# A nanobody against a loop-rich site on a metallo-beta-lactamase domain

A site built mostly from loops poses a mixed chemical problem. This one set methionines and phenylalanines beside charged side chains and exposed backbone. A binder had to cover the nonpolar groups while supplying partners for any polar groups it stripped of water.

The target was a metallo-beta-lactamase domain-containing protein, and the binder was a nanobody. Nothing here was made or assayed, so all structures and binding effects are computed predictions.

Target sequence: MKVKHYFTGPYEVNAYIVYDETKSAYIVDPGGYKPELNSFIVENELNLEYIVLTHGHGDHIGGVEQLKDLYPQVKVVAHRNEKEMLESPYQNTSIEIYGRPITITADIWVEDGQELKCGDMTMHFIYTPGHTKGGMCILCGNILFSGDTLFQMSIGRTDFYGGDFDELINSIKTKLFVLPDDTIVCPGHMGETTILAEKRYNPFVRI

Starting nanobody: QVQLQESGGGLVQAGGSLRLSCAASGNTRRLYAMGWYRQAPGKEREFVAAITRGGNTAYADSVKGRFTISRDNAKNTVYLQMNSLKPEDTAVYYCASLENFYWGQGTQVTVSS

A model of the two together, with the target as the first chain:
Amino acid sequence: MKVKHYFTGPYEVNAYIVYDETKSAYIVDPGGYKPELNSFIVENELNLEYIVLTHGHGDHIGGVEQLKDLYPQVKVVAHRNEKEMLESPYQNTSIEIYGRPITITADIWVEDGQELKCGDMTMHFIYTPGHTKGGMCILCGNILFSGDTLFQMSIGRTDFYGGDFDELINSIKTKLFVLPDDTIVCPGHMGETTILAEKRYNPFVRI
Amino acid sequence: QVQLQESGGGLVQAGGSLRLSCAASGNTRRLYAMGWYRQAPGKEREFVAAITRGGNTAYADSVKGRFTISRDNAKNTVYLQMNSLKPEDTAVYYCASLENFYWGQGTQVTVSS
């Protein structure tokens, strides 16, 4: 399994292209269209099967429409509890960010603990509400795509619609800090970290 | 790169108050978590308080109820309001960007008995 990273959209969301030797691929949180991102898919002959959304905030979804136009077979995956936000331009802040409404309907609505195969890779969906009502992480191999749940030395904001600080802390403690210590965390913003580092040093989530 | 500049330190009597400021410059749109650490002579640098961009806060037990961290994202500035100061609070106070631990040069706080 290999991971290619791009900063996307006006808030530089980390978009991750995840692929294997079968050329099967998925993308996590395409915050905007980037020609270099599409060139990578084409040049490596990747079969883009899924767009996987950790949550529905507008800065994480801004590239979905254009990628669906380029790859009409691609399926959008989101947690079933994120449906309201994805389908509400006010709640997802797309009007504030882009000056126009964006709505996304997922093709596959997942639940906590559900799995989805992409080539020889298996995505494990972990429901982690608190930044949004339907926020989730994706565990694939030893890599966790945490979206805006867990950052290096930080956590996601809880002051937007559907945010809840105590719920977010509980999600991290009970769902993420139980993962192997060497699990690599690839967040929606900023740099990567590990579960061990955040268990030891994160000032917002104390064990 | 981010540059951090602390100000507001000084000498104060026990029971008094000070307000520290930390101005950030450079690539500040990536400043998610900011915090304050302190170091007394001969001691390890210790955590004091932290704040996320969205306003979530954390405090060391020794300062809870006496210190308040806040931030103004438009000014790229983080504040530490220190009330009910004790001689044990005497230290150099450092502002930090917690991702990658960029540090300021520190500001001295001295609390006299």

Numbering runs sequentially along each chain, without an antibody scheme. Substitutions always refer to the binder, and each variant was built on and compared with the incumbent, the best design up to that point.

In the starting model, the binder's Ala33, Phe47, Ala50, Thr52 and Ala58 covered a patch formed by target Pro203 and Phe204. Binder Tyr32 lay against target His189 and Met190, hydrogen-bonding to the histidine.

## CDR2 and the target's aromatic side chains

Predicted affinity was lower for p.Arg30Thr/p.Ala50Val/p.Ala58Arg. Binder Arg30, in CDR1, had formed a salt bridge with target Glu12, while both CDR2 alanines had rested on target Pro203 and Phe204. The variant could not be placed reliably, so its new contacts were unknown. Losing the charge pair or crowding the nonpolar patch could each have contributed.

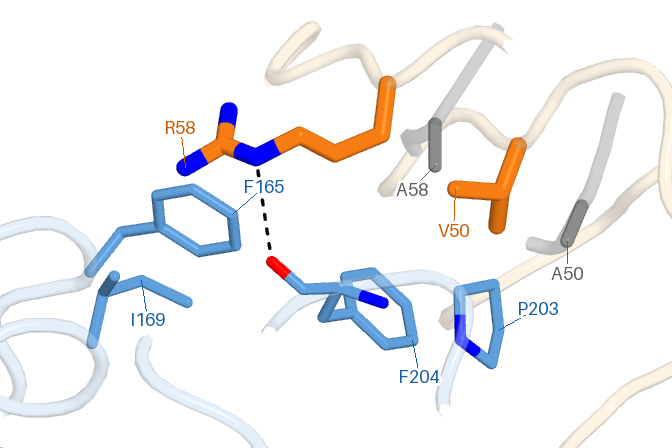
Close-up of p.Ala50Val/p.Ala58Arg near target Pro203 and Phe204, with old side chains gray, new ones orange and target residues blue. In every panel, a dashed line is a polar contact in that particular model; the discussion ignores those that don't recur across predictions.

The single substitution p.Asn56Ser was expected to reduce affinity. This CDR2 asparagine had hydrogen-bonded to target Thr158 and leaned on target Phe165. No dependable binding geometry emerged, but the shorter serine may have been unable to reach both partners.

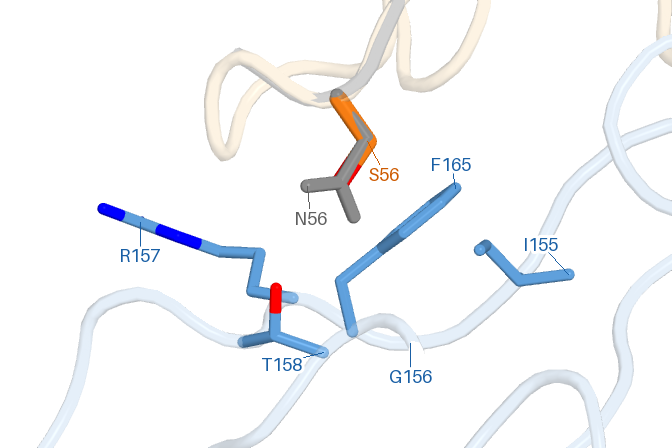
The p.Asn56Ser variant laid onto the earlier pose, near target Thr158 and Phe165.

## The loops facing target Glu12, Met190 and Phe204

The pair p.Arg30Phe/p.Glu99Asp came out behind in the prediction. Phenylalanine could not preserve the salt bridge to target Glu12, and aspartate shortened a CDR3 side chain that had lain against target Met190. The variant's placement was uncertain, and the two effects could not be separated.

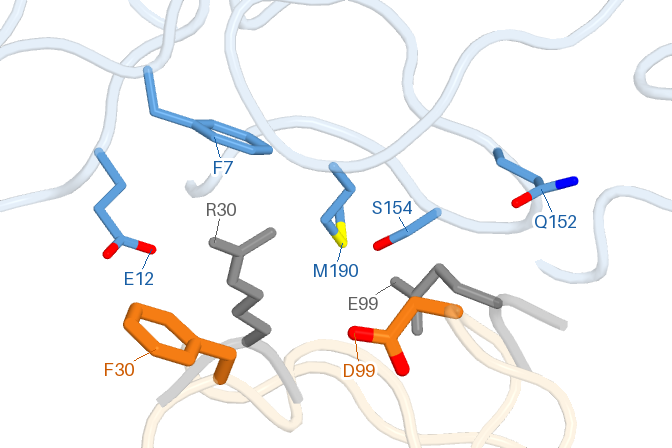
Close-up of p.Arg30Phe/p.Glu99Asp with target Glu12 and Met190.

The combination p.Arg30Phe/p.Thr52Ile/p.Glu99Asp was predicted to bind far worse than the incumbent, again with an unresolved pose. It differed from the preceding variant only at CDR2 position 52, where threonine had contacted target Phe204. Isoleucine thus seemed to add a penalty in this background, perhaps through its bulk or missing hydroxyl.

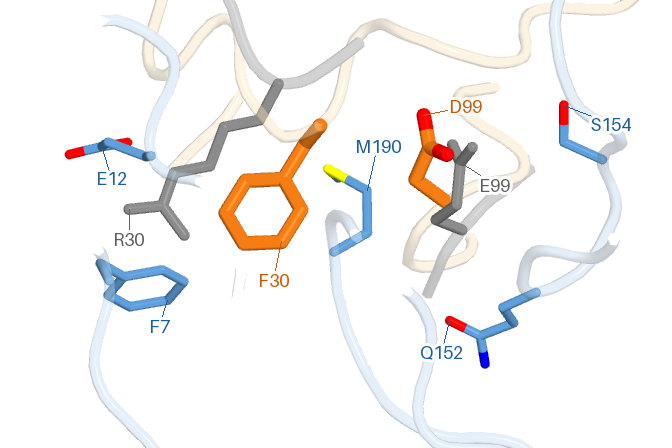
The p.Arg30Phe and p.Glu99Asp substitutions near target Glu12 and Met190, with the variant laid onto the earlier pose.

In CDR3, p.Glu99His/p.Asn100Leu was predicted to diminish binding. Binder Glu99 had met target Met190, whereas binder Asn100 had no consistent partner. Leucine may have added exposed nonpolar surface for no return, although the model was too uncertain to distinguish this from an effect of histidine.

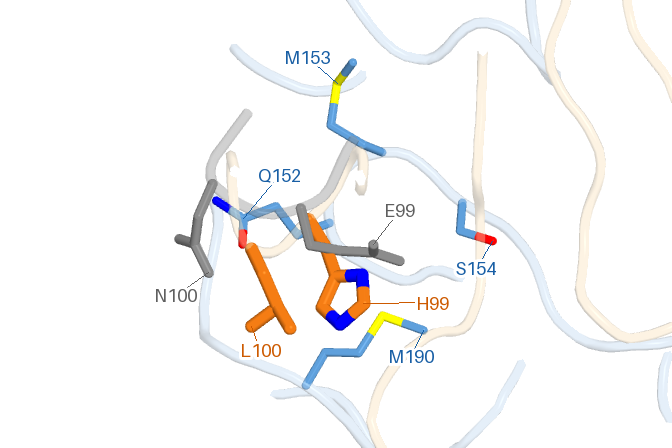
Close-up of p.Glu99His/p.Asn100Leu beside target Gln152, Ser154 and Met190.

Predicted affinity was much lower with p.Thr52Asn/p.Gly54Ile/p.Phe101Leu. Of the binder residues replaced, Thr52 had rested on target Phe204, Gly54 in CDR2 had only grazed target Arg157 and Asp159, and Phe101 in CDR3 had made no lasting contact. An amide might suit the aromatic patch poorly, but no trustworthy pose was available to support that explanation.

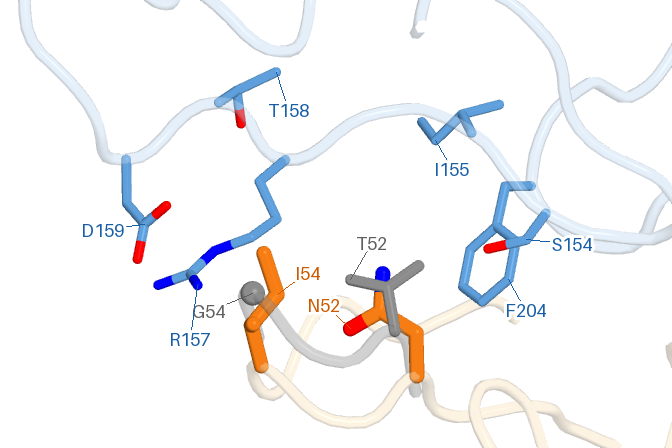
Close-up of p.Thr52Asn/p.Gly54Ile with target Arg157, Asp159 and Phe204.

On its own, p.Arg30Ile was predicted to bind worse. Its placement was unreliable, but isoleucine could not have maintained a salt bridge with target Glu12. Together with the threonine and phenylalanine variants, this suggested that the arginine's charge or reach mattered.

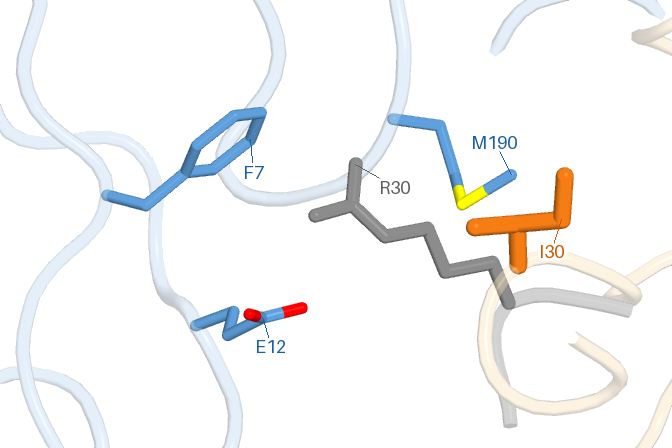
The p.Arg30Ile variant laid onto the earlier pose, near target Phe7, Glu12 and Met190.

The triple substitution p.Gly54Ser/p.Leu98Ile/p.Glu99Val came out far behind in the prediction. Binder Leu98 and Glu99 had covered target Met153 and Met190, respectively. Adjacent beta-branched residues may have strained CDR3, while serine reduced backbone freedom in CDR2. The new interface was undefined, leaving the cause open.

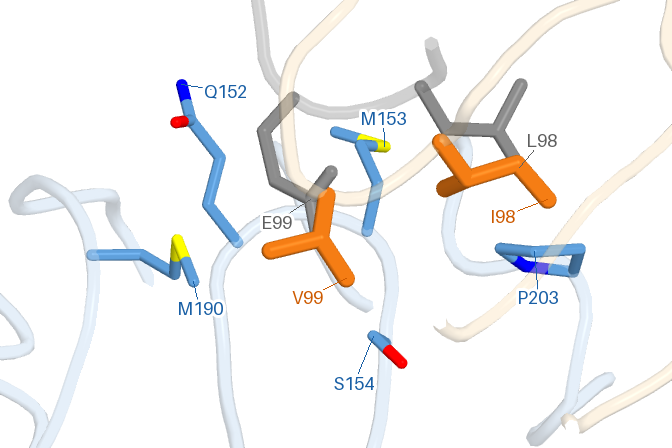
Close-up of p.Leu98Ile/p.Glu99Val against target Met153 and Met190.

## The CDR2 tip and CDR3 along the target's central loop

The substitution p.Gly54Tyr was expected to enhance affinity greatly, and this variant became the incumbent. Where glycine had merely skimmed target Arg157 and Asp159, tyrosine settled against the arginine. An aromatic ring can offer arginine a broad surface and a cation–pi interaction. That plausibly outweighed the loss of binder Ala33's contact with target Phe204 and binder Asn56's hydrogen bond to target Thr158.

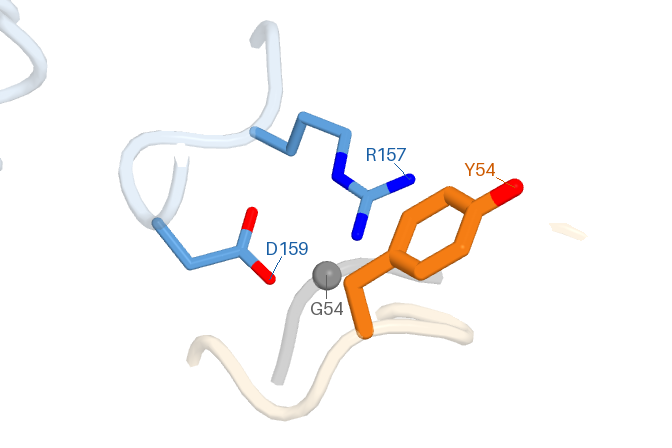
Close-up of p.Gly54Tyr with target Arg157 and Asp159.

With p.Glu99Asn, predicted affinity was lower. Asparagine still touched target Met190, and binder Phe101 gained a contact with target Gln152. However, binder Tyr32 lost the contacts it had held in the incumbent with target Phe151 and Ser154, along with its hydrogen bond to the backbone of target Ile155. The cost probably arose in CDR1, away from the substitution itself.

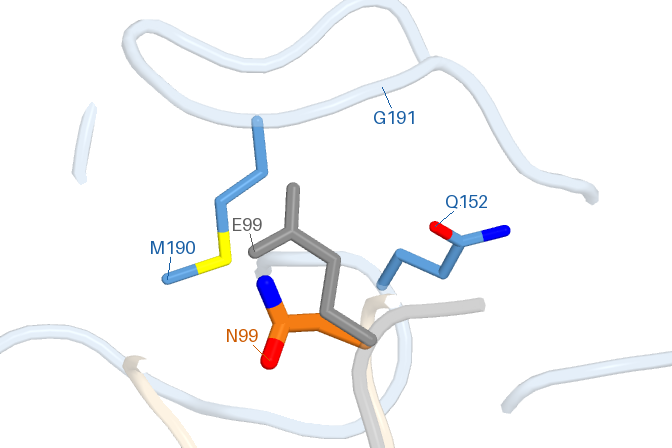
Close-up of p.Glu99Asn near target Gln152, Met190 and Gly191.

The double substitution p.Tyr54Asn/p.Asn56His was predicted to diminish binding. The binder shifted, and its position 54 exchanged the contact with target Arg157 for a hydrogen bond to target Thr158, while position 56 stayed against target Phe165. Binder Tyr32 left target Phe151, Ser154 and Ile155 for Arg157 and the Thr158 backbone, and binder Ala33 regained target Phe204. These gains apparently did not repay the losses.

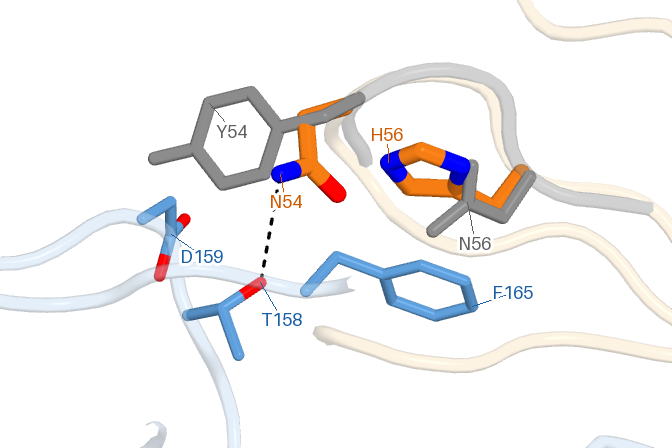
Close-up of p.Tyr54Asn/p.Asn56His near target Thr158, Asp159 and Phe165, with the old binder laid onto the new pose.

The p.Tyr54Phe/p.Tyr59Glu/p.Leu98Phe variant was predicted to bind much worse and had no convincing placement. It removed the hydroxyl from the ring facing target Arg157 and put an acid at a CDR2 position that had brushed target Arg206. It also enlarged the leucine seated on target Met153 and Pro203. Crowding there was possible, but no single substitution could be blamed.

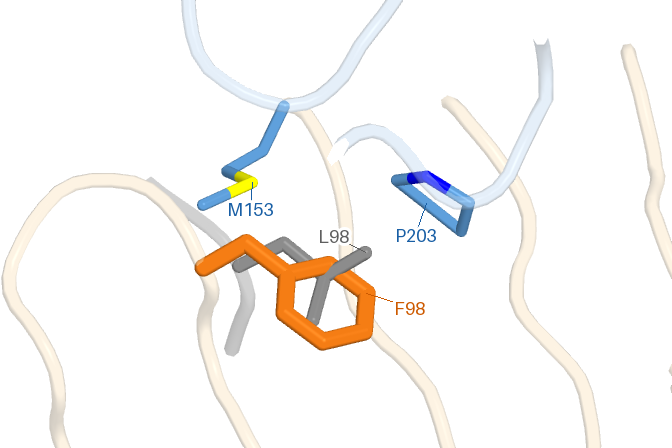
Close-up of p.Leu98Phe with target Met153 and Pro203.

## CDR1 and CDR2 around target Phe204

Together, p.Ala33Gln/p.Thr52Leu was expected to reduce affinity sharply. Binder Ala33, in CDR1, had lightly touched target Met153, Ser154 and Phe204, and binder Thr52 had rested on that phenylalanine. Two larger side chains may have overfilled the space, though the model could not settle where they lay.

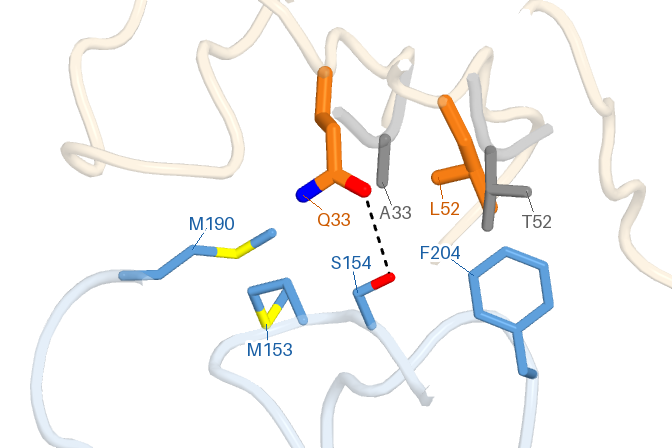
Close-up of p.Ala33Gln/p.Thr52Leu near target Met153, Ser154 and Phe204.

The substitution p.Ala33Val came out behind in the prediction. Valine made firmer contact with target Phe204, but neighboring binder Tyr32 lost its hold on target Phe151, Ser154 and the Ile155 backbone. A local gain in packing seemed to come at the expense of the adjacent residue.

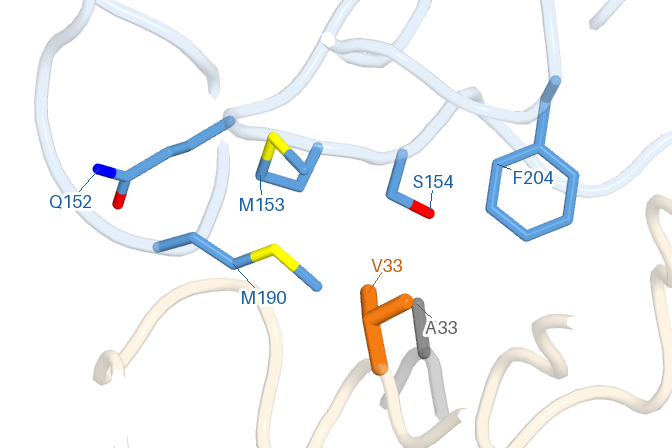
Close-up of p.Ala33Val with target Met153, Ser154 and Phe204.

The pair p.Ile51Ser/p.Asn56His was predicted to boost binding and was carried forward in the new incumbent. CDR2 position 51 remained marginal to target Phe204. Histidine kept asparagine's contact with target Phe165, extended it to target Ile155, Thr158 and Phe204, and hydrogen-bonded to that threonine. A flat, polar ring suited this mixed surface, but serine's contribution was not isolated, and histidine had earlier accompanied a predicted loss alongside binder Asn54.

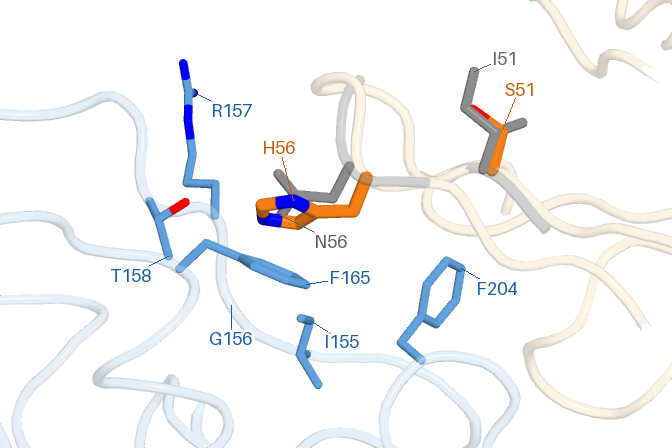
Close-up of p.Ile51Ser/p.Asn56His with target Ile155, Thr158, Phe165 and Phe204.

## Charged and polar contacts across the binding loops

Predicted affinity was far lower for p.Arg29Ile. In the incumbent, this CDR1 arginine had formed a salt bridge with target Glu12, whereas isoleucine found no stable partner. Binder Tyr32 also lost its contact with target Ser154 and its hydrogen bonds to the backbone of target Ile155 and Arg157. Binder Glu99 gained a contact with target Ser154, seemingly poor compensation for an arginine that may have anchored CDR1.

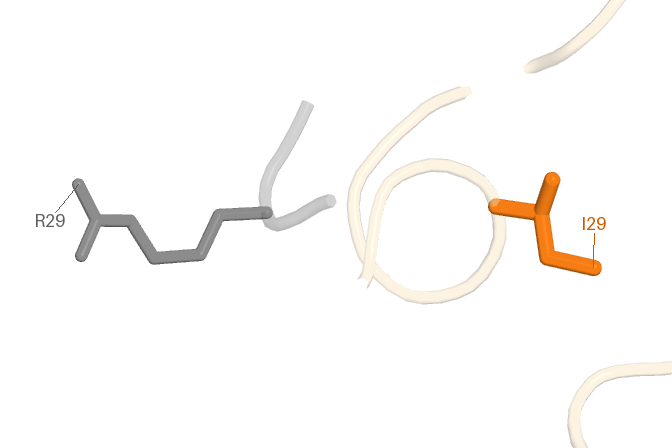
Close-up of p.Arg29Ile with the old binder laid onto the new pose and no target residue near enough to be drawn.

The combination p.Arg29Tyr/p.Tyr54His/p.Leu98Ile was predicted to diminish binding severely. It removed the charge paired with target Glu12, replaced the tyrosine that had both contacted and hydrogen-bonded to target Arg157, and reshaped the leucine on target Met153. The pose was indeterminate, although the preceding variant made the loss of binder Arg29 a reasonable suspect.

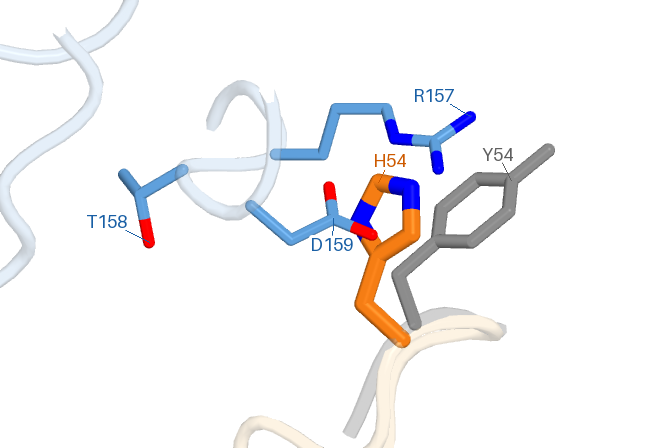
The p.Tyr54His substitution near target Arg157, Thr158 and Asp159, with the variant laid onto the earlier pose.

The p.Tyr54Asp/p.Glu99Asn/p.Phe101Gly variant was predicted to bind better and became the incumbent. The binder shifted, and its Asp54 gave up tyrosine's hold on target Arg157 to hydrogen-bond with target Thr158 and lie against target Asp159. Binder Asn99 left target Met190, contacting target Phe151 and hydrogen-bonding to target Ser154 and the Ile155 backbone. Position 101 stayed peripheral, grazing target Met190 instead of Gln152.

Binder Tyr32 surrendered its contact with target Ser154 and its bonds to the Ile155 and Arg157 backbone. Meanwhile, binder Arg29 gained a salt bridge with target Glu96, a backbone hydrogen bond with target Arg157 and a contact with target Phe160. Since p.Glu99Asn alone had lowered predicted affinity in an earlier background, the benefit probably depended on the rearranged interface as a whole.

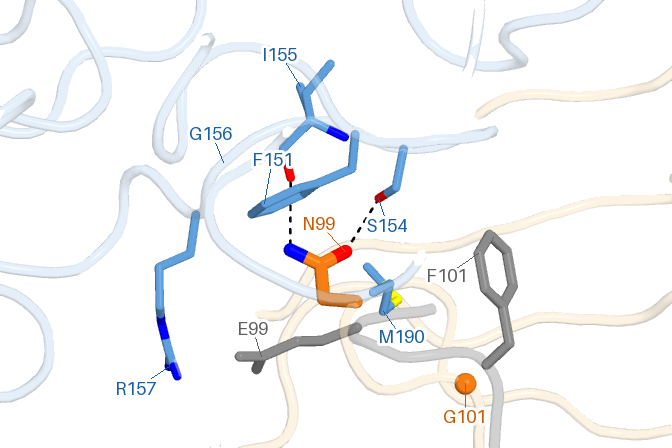
Close-up of p.Glu99Asn/p.Phe101Gly near target Phe151, Ser154, Ile155 and Met190, with the old binder laid onto the new pose.

## The assembled interface

The best design overall carried p.Ile51Ser/p.Gly54Asp/p.Asn56His/p.Glu99Asn/p.Phe101Gly relative to the start. Its predicted affinity was far higher than that of the starting nanobody, and its interface was modelled with confidence.

Final nanobody: QVQLQESGGGLVQAGGSLRLSCAASGNTRRLYAMGWYRQAPGKEREFVAASTRDGHTAYADSVKGRFTISRDNAKNTVYLQMNSLKPEDTAVYYCASLNNGYWGQGTQVTVSS

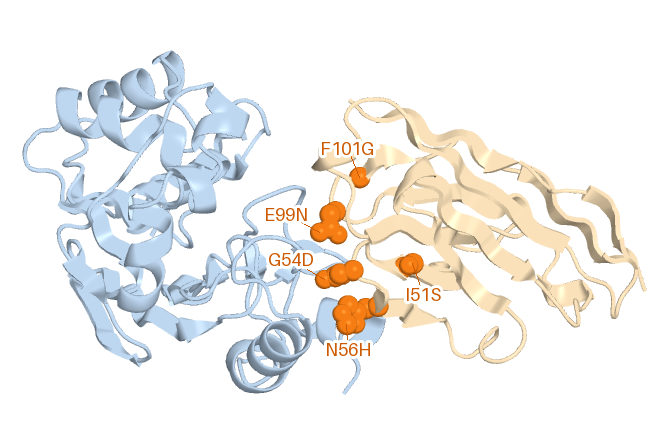
The whole final complex, with the target pale blue, the binder pale orange and side chains that differ from the start shown as orange spheres.

## What this target wants from a binder

The predictions favored compact side chains at binder positions 33, 50, 52 and 58 over target Phe204, with framework Tyr37 and Phe47 covering target Met153. In CDR1 they favored Arg29 and Arg30, which ended against target Glu96 and Tyr11, respectively. Binder Tyr32 also carried much of the modelled interface, lying along target Arg157 and Asp159 and hydrogen-bonding to target Thr158.

Other preferences depended on the pose. Binder position 54 was served by tyrosine against target Arg157 or, after the shift, by aspartate bonded to target Thr158. The favored combination also placed binder His56 against target Phe165 and binder Asn99 beside target Ser154 and the Ile155 backbone. Binder Arg53 remained near the like charge of target Arg157, a possible liability that no variant examined.

The predictions argued against nonpolar replacements for the CDR1 arginines, serine at binder position 56 and extra bulk around target Phe204. They also disfavored displacing binder Tyr32 from the target's loop unless new contacts made up the loss.